# Mutating a minibinder against a Leptospira DNA-binding helix-turn-helix protein

Target sequence: MDKDKRTRLKIILEYLKEEKGLNQGQVATMIGLTSGAVTKMLKNERAITNKTMLLFEHIHDISFEWFMSGFGEMILKKKGAIRSTDSNRELFQKILKRKGMIKLLESLLNLTDSQLSAVKNIVDNFKN

Starting binder: SEETLQILYAFHIQVLELREAVMEIFAENPKDFSPKSVKEIQETFDEIFEELDDLDQKEEAAAQ

Backbone model:
Amino acid sequence: MDKDKRTRLKIILEYLKEEKGLNQGQVATMIGLTSGAVTKMLKNERAITNKTMLLFEHIHDISFEWFMSGFGEMILKKKGAIRSTDSNRELFQKILKRKGMIKLLESLLNLTDSQLSAVKNIVDNFKN
Amino acid sequence: SEETLQILYAFHIQVLELREAVMEIFAENPKDFSPKSVKEIQETFDEIFEELDDLDQKEEAAAQ
């Protein structure tokens, strides 16, 4: 793992603690990781992946380019990612009320694109 | 691959947004959801995130 990325992760964690009052557990939970996963990244026991750096960008406003390479500003200046539309909120309510739906989504994560397309076609046929 | 990264990232973001919406619904309707049901749903989210993370680590390892 790149030593410079680990150093920049330490800088990110210090910044989020100092400026937003977030401890490592809170930082991790907000991006869908555990505090232990972040600790392993700091210890070079776990990769700081491109997905992880994109999650820090989306959730904590940490520039992906800076995290990856050290170039540019650490903090994104733009704001205003609009929250999901009301239709997405309604869809999520339906998902939550249907027993077994979250576990179905979990199972779908392991499918190839062609397998997922086949499942979608089957579902579409049932809706007729 | 870059396509795989985009799919994993996009889905991970959607699951985060779903969790956020779910937590807002629980907060707005505390009498409609038992604490046990809330905990079980949160644990299911944690399981999904763990699987997404495992796939991400495997993809990173495969990319050399």

All structures and effects on binding described here are computed predictions, not measurements.

## 1. What does Leu16Tyr/Phe49Asn do to the starting binder?

Prediction: A large loss, so the starting binder remains the template, the leading design on which each mutant is built. In the template, Leu16 on helix 1 lies against target Ile31 and Ile59, and Phe49 on helix 2 covers target Gly32. The mutant cannot be placed reliably on the target. Both mutations put polar groups at hydrophobic contacts, so either could be responsible.

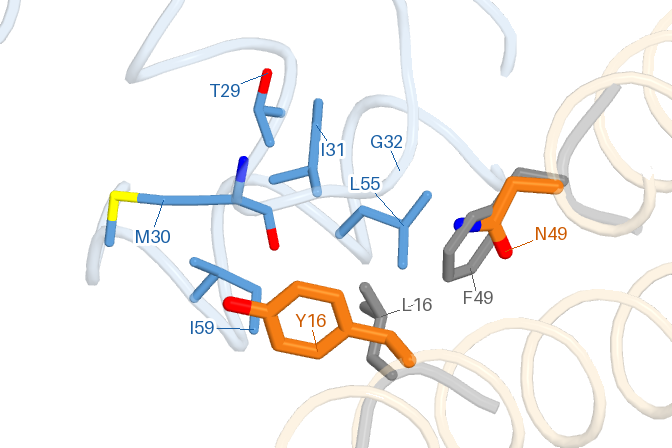
Leu16Tyr/Phe49Asn overlaid on the template's pose near target Ile31, Gly32 and Ile59, with old side chains gray, new ones orange and target residues blue. Dashes in these pictures mark polar contacts in a single prediction; a bond that most other predictions lack is treated as absent in the text.

## 2. How does Leu16Val/Asp56Gln compare with the template?

Prediction: It ranks far lower, again without a dependable binding mode. Valine may be too short to reach target Ile31 and Ile59 as leucine does. Asp56, on helix 2, hydrogen-bonds to target Thr49 and rests against target Lys51, where a longer, uncharged glutamine may fit poorly.

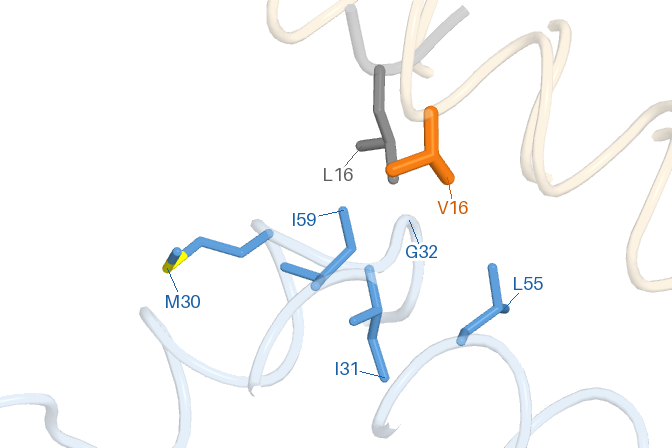
Leu16Val beside target Ile31 and Ile59.

## 3. What is the effect of Phe11Leu/Gln57Met?

Prediction: Predicted affinity is lower. Neither residue at binder position 11 holds a lasting contact. On helix 2, Met57 still touches target Arg46, but cannot make glutamine's hydrogen bond to the backbone of target Ala47. The binder also moves, gaining contacts elsewhere while its Leu5 leaves target Asn50, Lys51 and Leu54. The cost cannot be assigned to one mutation.

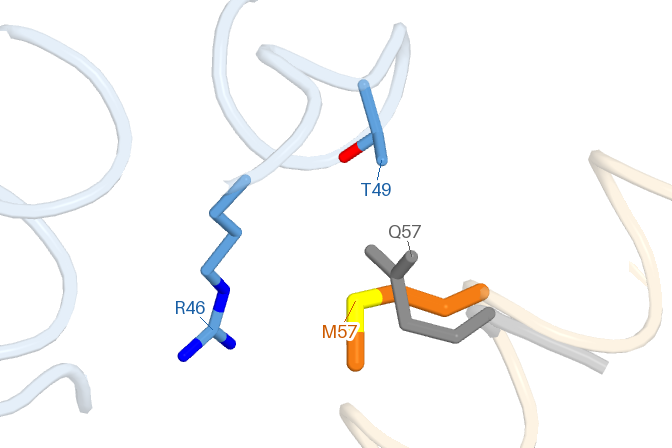
Gln57Met with target Arg46 and Thr49.

## 4. How does Glu47Met/Gln57Asn fare?

Prediction: The result is a large predicted loss. Met47 removes a negative charge near target Glu106, which should be welcome, but it only grazes that residue. Asn57, shorter than glutamine, loses both target Arg46 and the bond to Ala47, and binder Leu5 again comes away. These losses plausibly outweigh any relief of repulsion.

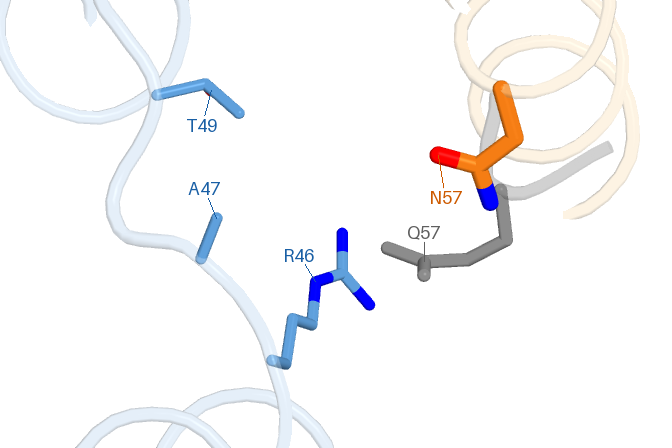
Gln57Asn with target Arg46, Ala47 and Thr49.

## 5. What happens with Ile25Val/Thr44Ile?

Prediction: The rank is about the same, and the template stays. On helix 1, Ile25 touches target Gln93, whereas Val25 merely brushes target Leu96. On helix 2, Ile44 gives up threonine's contact with target Ile102. Neither original contact seems to contribute much.

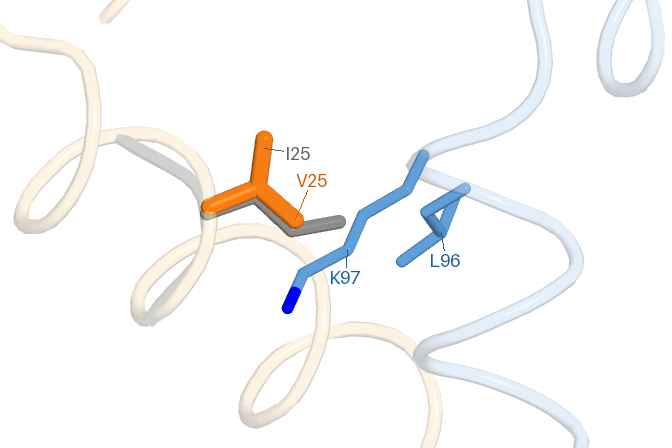
Ile25Val near target Leu96 and Lys97.

## 6. Where does Ile25Ser/Glu60Tyr rank?

Prediction: It ranks higher and becomes the template. Ser25 lets go of target Gln93. Near the end of helix 2, Glu60 touches only target Thr49, while Tyr60 spans both Ala47 and Thr49. The binder resettles, with its His12 replacing Tyr9 against target Lys51. A broad ring covering more of the target's loop is a likely source of the gain, though neither mutation is tried alone.

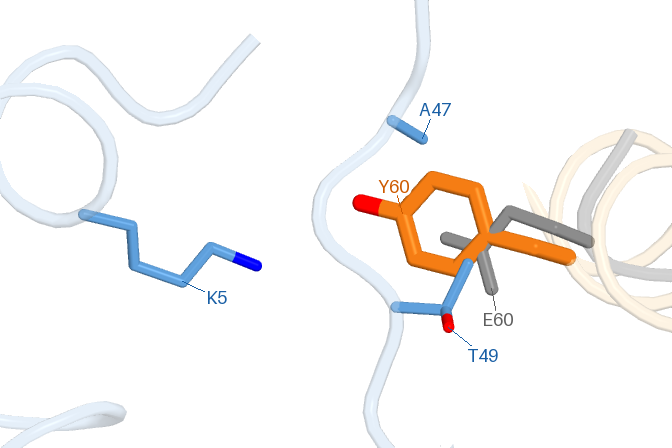
Glu60Tyr with target Lys5, Ala47 and Thr49.

## 7. What does Leu8Met/Tyr60Ile do?

Prediction: This mutant ranks lower than the template. Ile60 keeps target Thr49 but no longer reaches Ala47, and on helix 1, Met8 retains only a trace of leucine's contact with target Lys51. Binder Tyr9 and Arg19 pick up contacts as the complex adjusts, apparently too little to compensate.

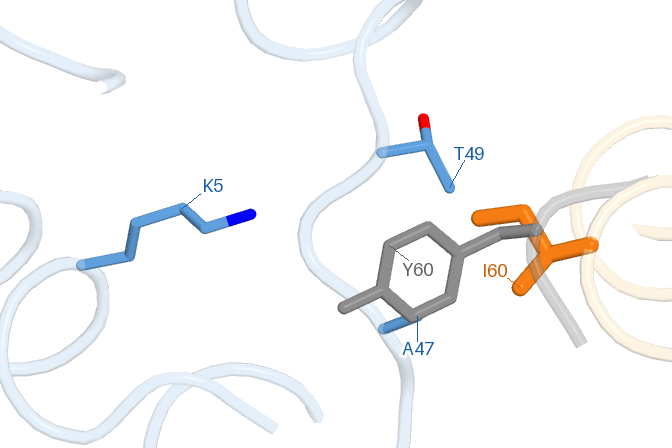
Tyr60Ile with target Lys5, Ala47 and Thr49.

## 8. How does the binder respond to Arg19Thr/Asp56Tyr?

Prediction: Predicted affinity is far lower, and no convincing complex emerges. In the template, Arg19 on helix 1 hydrogen-bonds to the backbone of target Thr29, probably beyond a threonine's reach. Tyr56 puts a bulky ring where the small aspartate bonds to target Thr49. Either change could unseat the binder.

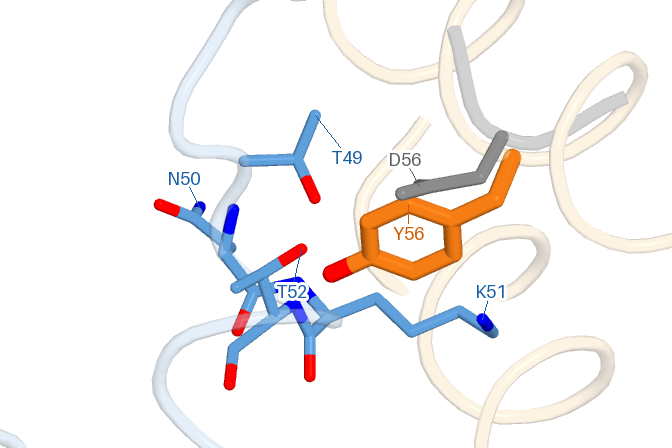
Asp56Tyr overlaid on the template's pose, near target Thr49 and Lys51.

## 9. What comes of Leu18Gly/Gln57Met?

Prediction: There is no appreciable change, so the template is kept. Gly18, on helix 1, nearly abandons leucine's contact with target Phe92. Met57 keeps target Arg46 but loses Ala47, and binder Asp53 slips off target Leu33. The contacts do not explain why these losses cost so little, but the glutamine's hydrogen bond appears dispensable here.

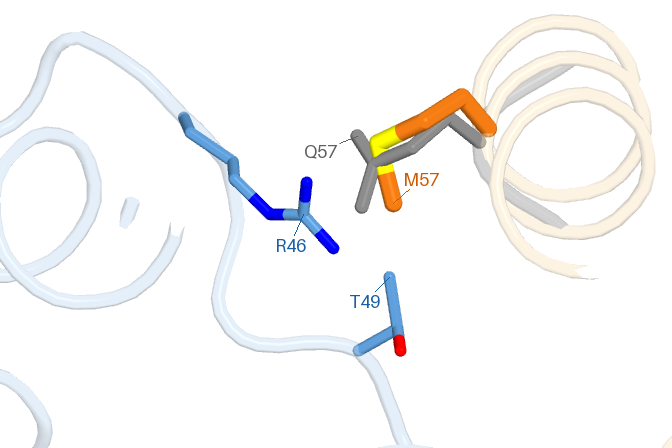
Gln57Met beside target Arg46 and Thr49.

## 10. How does Glu20Asp/Phe33Met compare?

Prediction: It ranks level with the template and is not carried forward. Binder position 20, on helix 1, and position 33, in the connecting loop, have no persistent contact with the target before or after. That probably accounts for the neutral result, despite some movement of the binder.

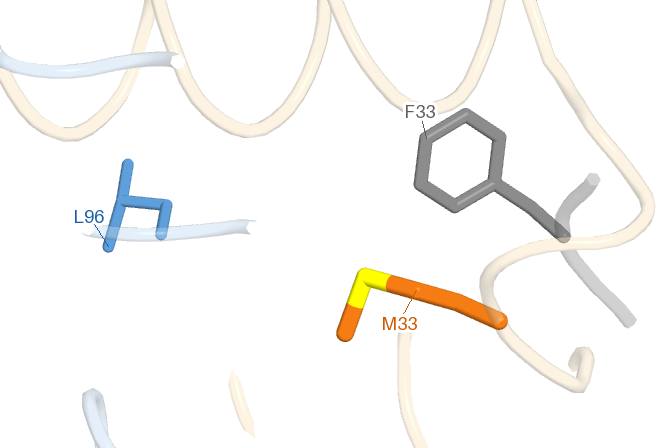
Phe33Met near target Leu96.

## 11. What is the effect of Thr44Ile/Leu55Ile?

Prediction: Neither a gain nor a loss is predicted, and the template stands. In this template, both of these helix 2 residues are clear of the target, and the isoleucines stay clear as the binder repositions. Extra hydrophobic surface presumably offers little without a partner.

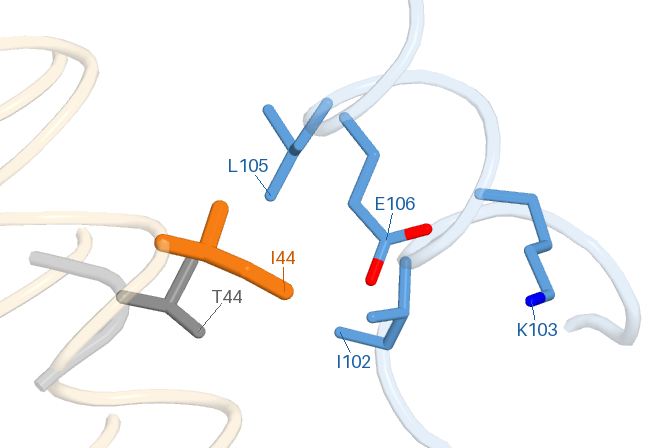
Thr44Ile near target Ile102, Leu105 and Glu106.

## 12. Where does Ser25Tyr/Tyr60Ile rank?

Prediction: It ranks far lower. Tyr25 makes new contacts with target Leu96 and Ile102, while Ile60 again misses target Ala47. The binder shifts, and its Leu8 and His12 stop lying against target Lys51 as Tyr9 moves in. The new ring may draw the binder out of a better position, adding to the loss at position 60.

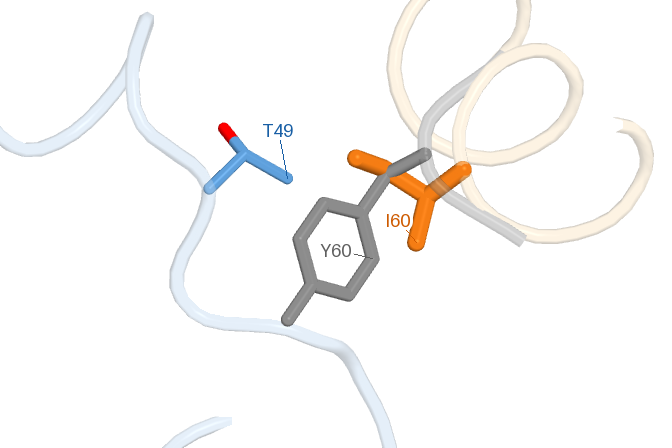
Tyr60Ile beside target Thr49.

## 13. What happens with Leu16Phe/Asp53Leu?

Prediction: Predicted affinity falls sharply, with no trustworthy placement of the binder. Phenylalanine is hydrophobic like leucine, but may be too large for the space beside target Ile31. On helix 2, Leu53 cannot form aspartate's salt bridge with target Arg46. Both mutations are suspects.

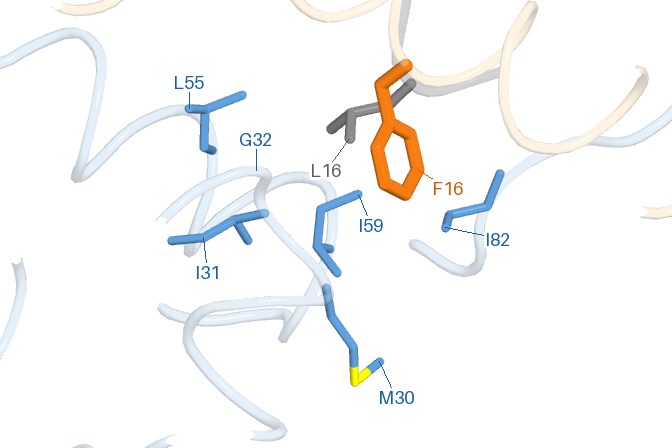
Leu16Phe among target Met30, Ile31 and Ile59.

## 14. How does Glu47Leu/Asp53Leu fare?

Prediction: The mutant ranks lower. Binder position 47 is out of contact before and after. Leu53 touches target Leu33 and Arg46, but the salt bridge is gone, the likeliest cause amid some rearrangement around target Lys51. This loss is milder than in mutant 13, which suggests that Phe16 adds damage of its own there.

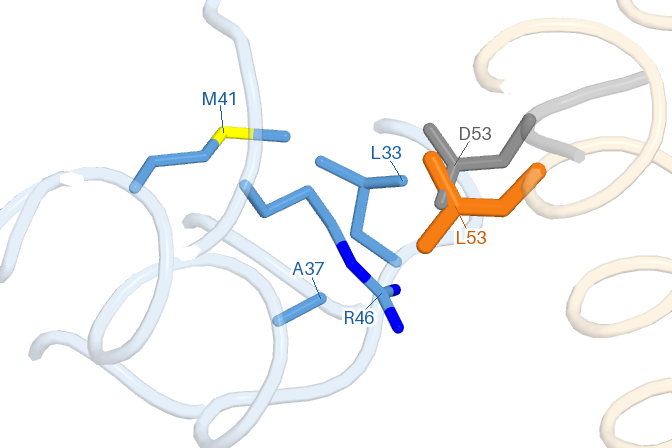
Asp53Leu with target Leu33 and Arg46.

## 15. What does Glu51Leu/Asp56Arg do?

Prediction: A large loss is predicted, and the mutant's position on the target is uncertain. Binder Glu51, on helix 2, has no regular partner in the template, so suspicion falls on Arg56. It replaces a short acid with a long, positive side chain next to target Lys51, which probably repels it and disrupts the bond to target Thr49.

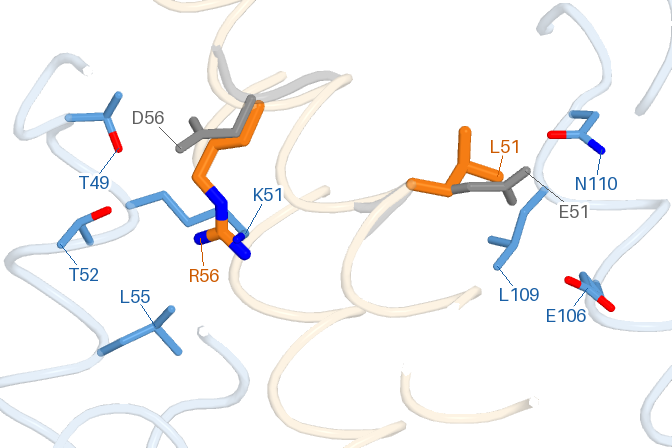
Glu51Leu/Asp56Arg overlaid on the template's pose, with target Thr49, Lys51 and Glu106.

## 16. What comes of Tyr9Leu/Gln57Met?

Prediction: Predicted affinity is higher, and this mutant becomes the template. On helix 1, Leu9 meets target Leu54 and Leu55 just as tyrosine does, while Met57 keeps target Arg46 and loses Ala47. A few other contacts drop away as the binder moves, so the contacts alone do not explain the gain. Since Gln57Met brings no gain in mutants 3 and 9, Leu9 is the likelier cause, perhaps fitting the two target leucines more snugly.

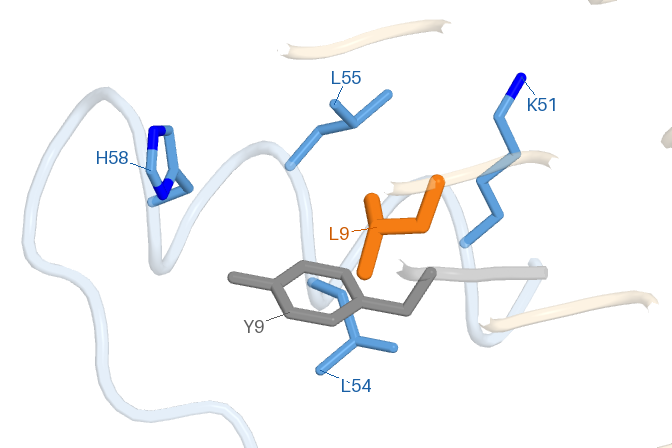
Tyr9Leu with target Lys51, Leu54, Leu55 and His58.

## 17. How does Thr4Ile/Tyr60Glu compare?

Prediction: It gives a predicted loss. Binder position 4, early in helix 1, stays off the target. Restoring Glu60 keeps target Thr49 but gives up Ala47, although binder Leu5 regains target Asn50. Together with the two Ile60 mutants, this supports the value of tyrosine's wider reach.

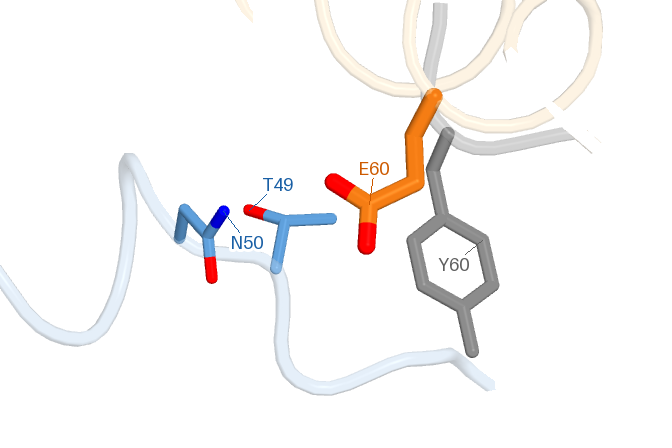
Tyr60Glu beside target Thr49 and Asn50.

## 18. What is the effect of Glu51Asp/Asp56Glu?

Prediction: This mutant ranks far lower, and the template is retained. Asp51 withdraws from target Glu106, a similarly charged neighbor that Glu51 touches in this template. Glu56 keeps the hydrogen bond to target Thr49 and adds a salt bridge with target Lys51. These apparently favorable changes do not explain the loss. The binder does shift, and since every mutant at position 56 ranks far lower, aspartate's short length may matter as well as its charge.

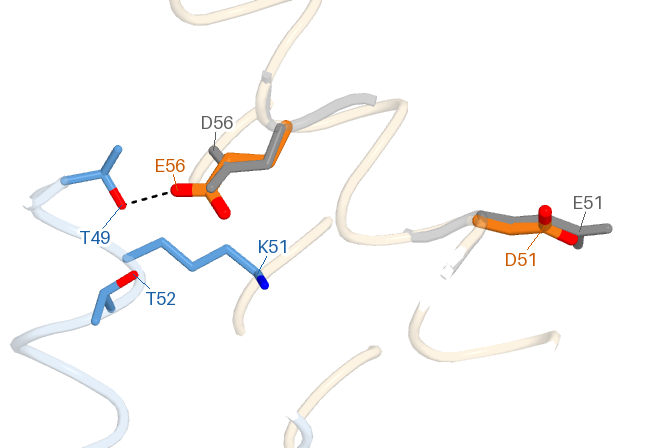
Glu51Asp/Asp56Glu with target Thr49, Lys51 and Thr52.

## Which design ranks highest overall?

Mutant 16 does. It carries Tyr9Leu/Ile25Ser/Gln57Met/Glu60Tyr, has a confidently modelled interface and shows a large predicted gain over the starting binder.

Final binder: SEETLQILLAFHIQVLELREAVMESFAENPKDFSPKSVKEIQETFDEIFEELDDLDMKEYAAAQ

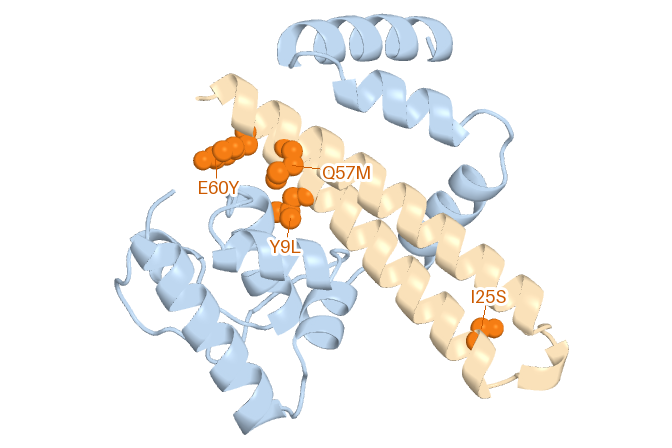
The final complex, with the target pale blue, the binder pale orange and side chains that differ from the start as orange spheres.

## What does this target want from a binder?

Because mutations come in pairs, single-residue preferences are inferences. On helix 1, the predictions favor medium-sized hydrophobic side chains: Leu16 against target Ile31 and Ile59, and Leu9 against target Leu54 and Leu55. Binder His12 hydrogen-bonds to target Lys51 and the Ile31 backbone, and Arg19 to the Thr29 backbone. His12 is never varied, nor are the hydrophobic Leu5 and Ile13, which also line the interface.

On helix 2, they favor a short acid, Asp56, at target Thr49 and Lys51, and another, Asp53, paired with target Arg46. Tyr60 supplies a broad ring across target Ala47 and Thr49, and Phe49 covers target Gly32. Position 57 seems to need enough length to reach target Arg46, which glutamine and methionine both have. Binder positions 18, 20, 33, 44 and 55 tolerate the changes tried.

The predictions argue against replacing Asp56, even with glutamate, against valine or an aromatic ring at position 16, and against removing the charge at 53 or the ring at 60. They also discourage bulk at position 25, where tyrosine's added contacts come in a mutant of much lower rank.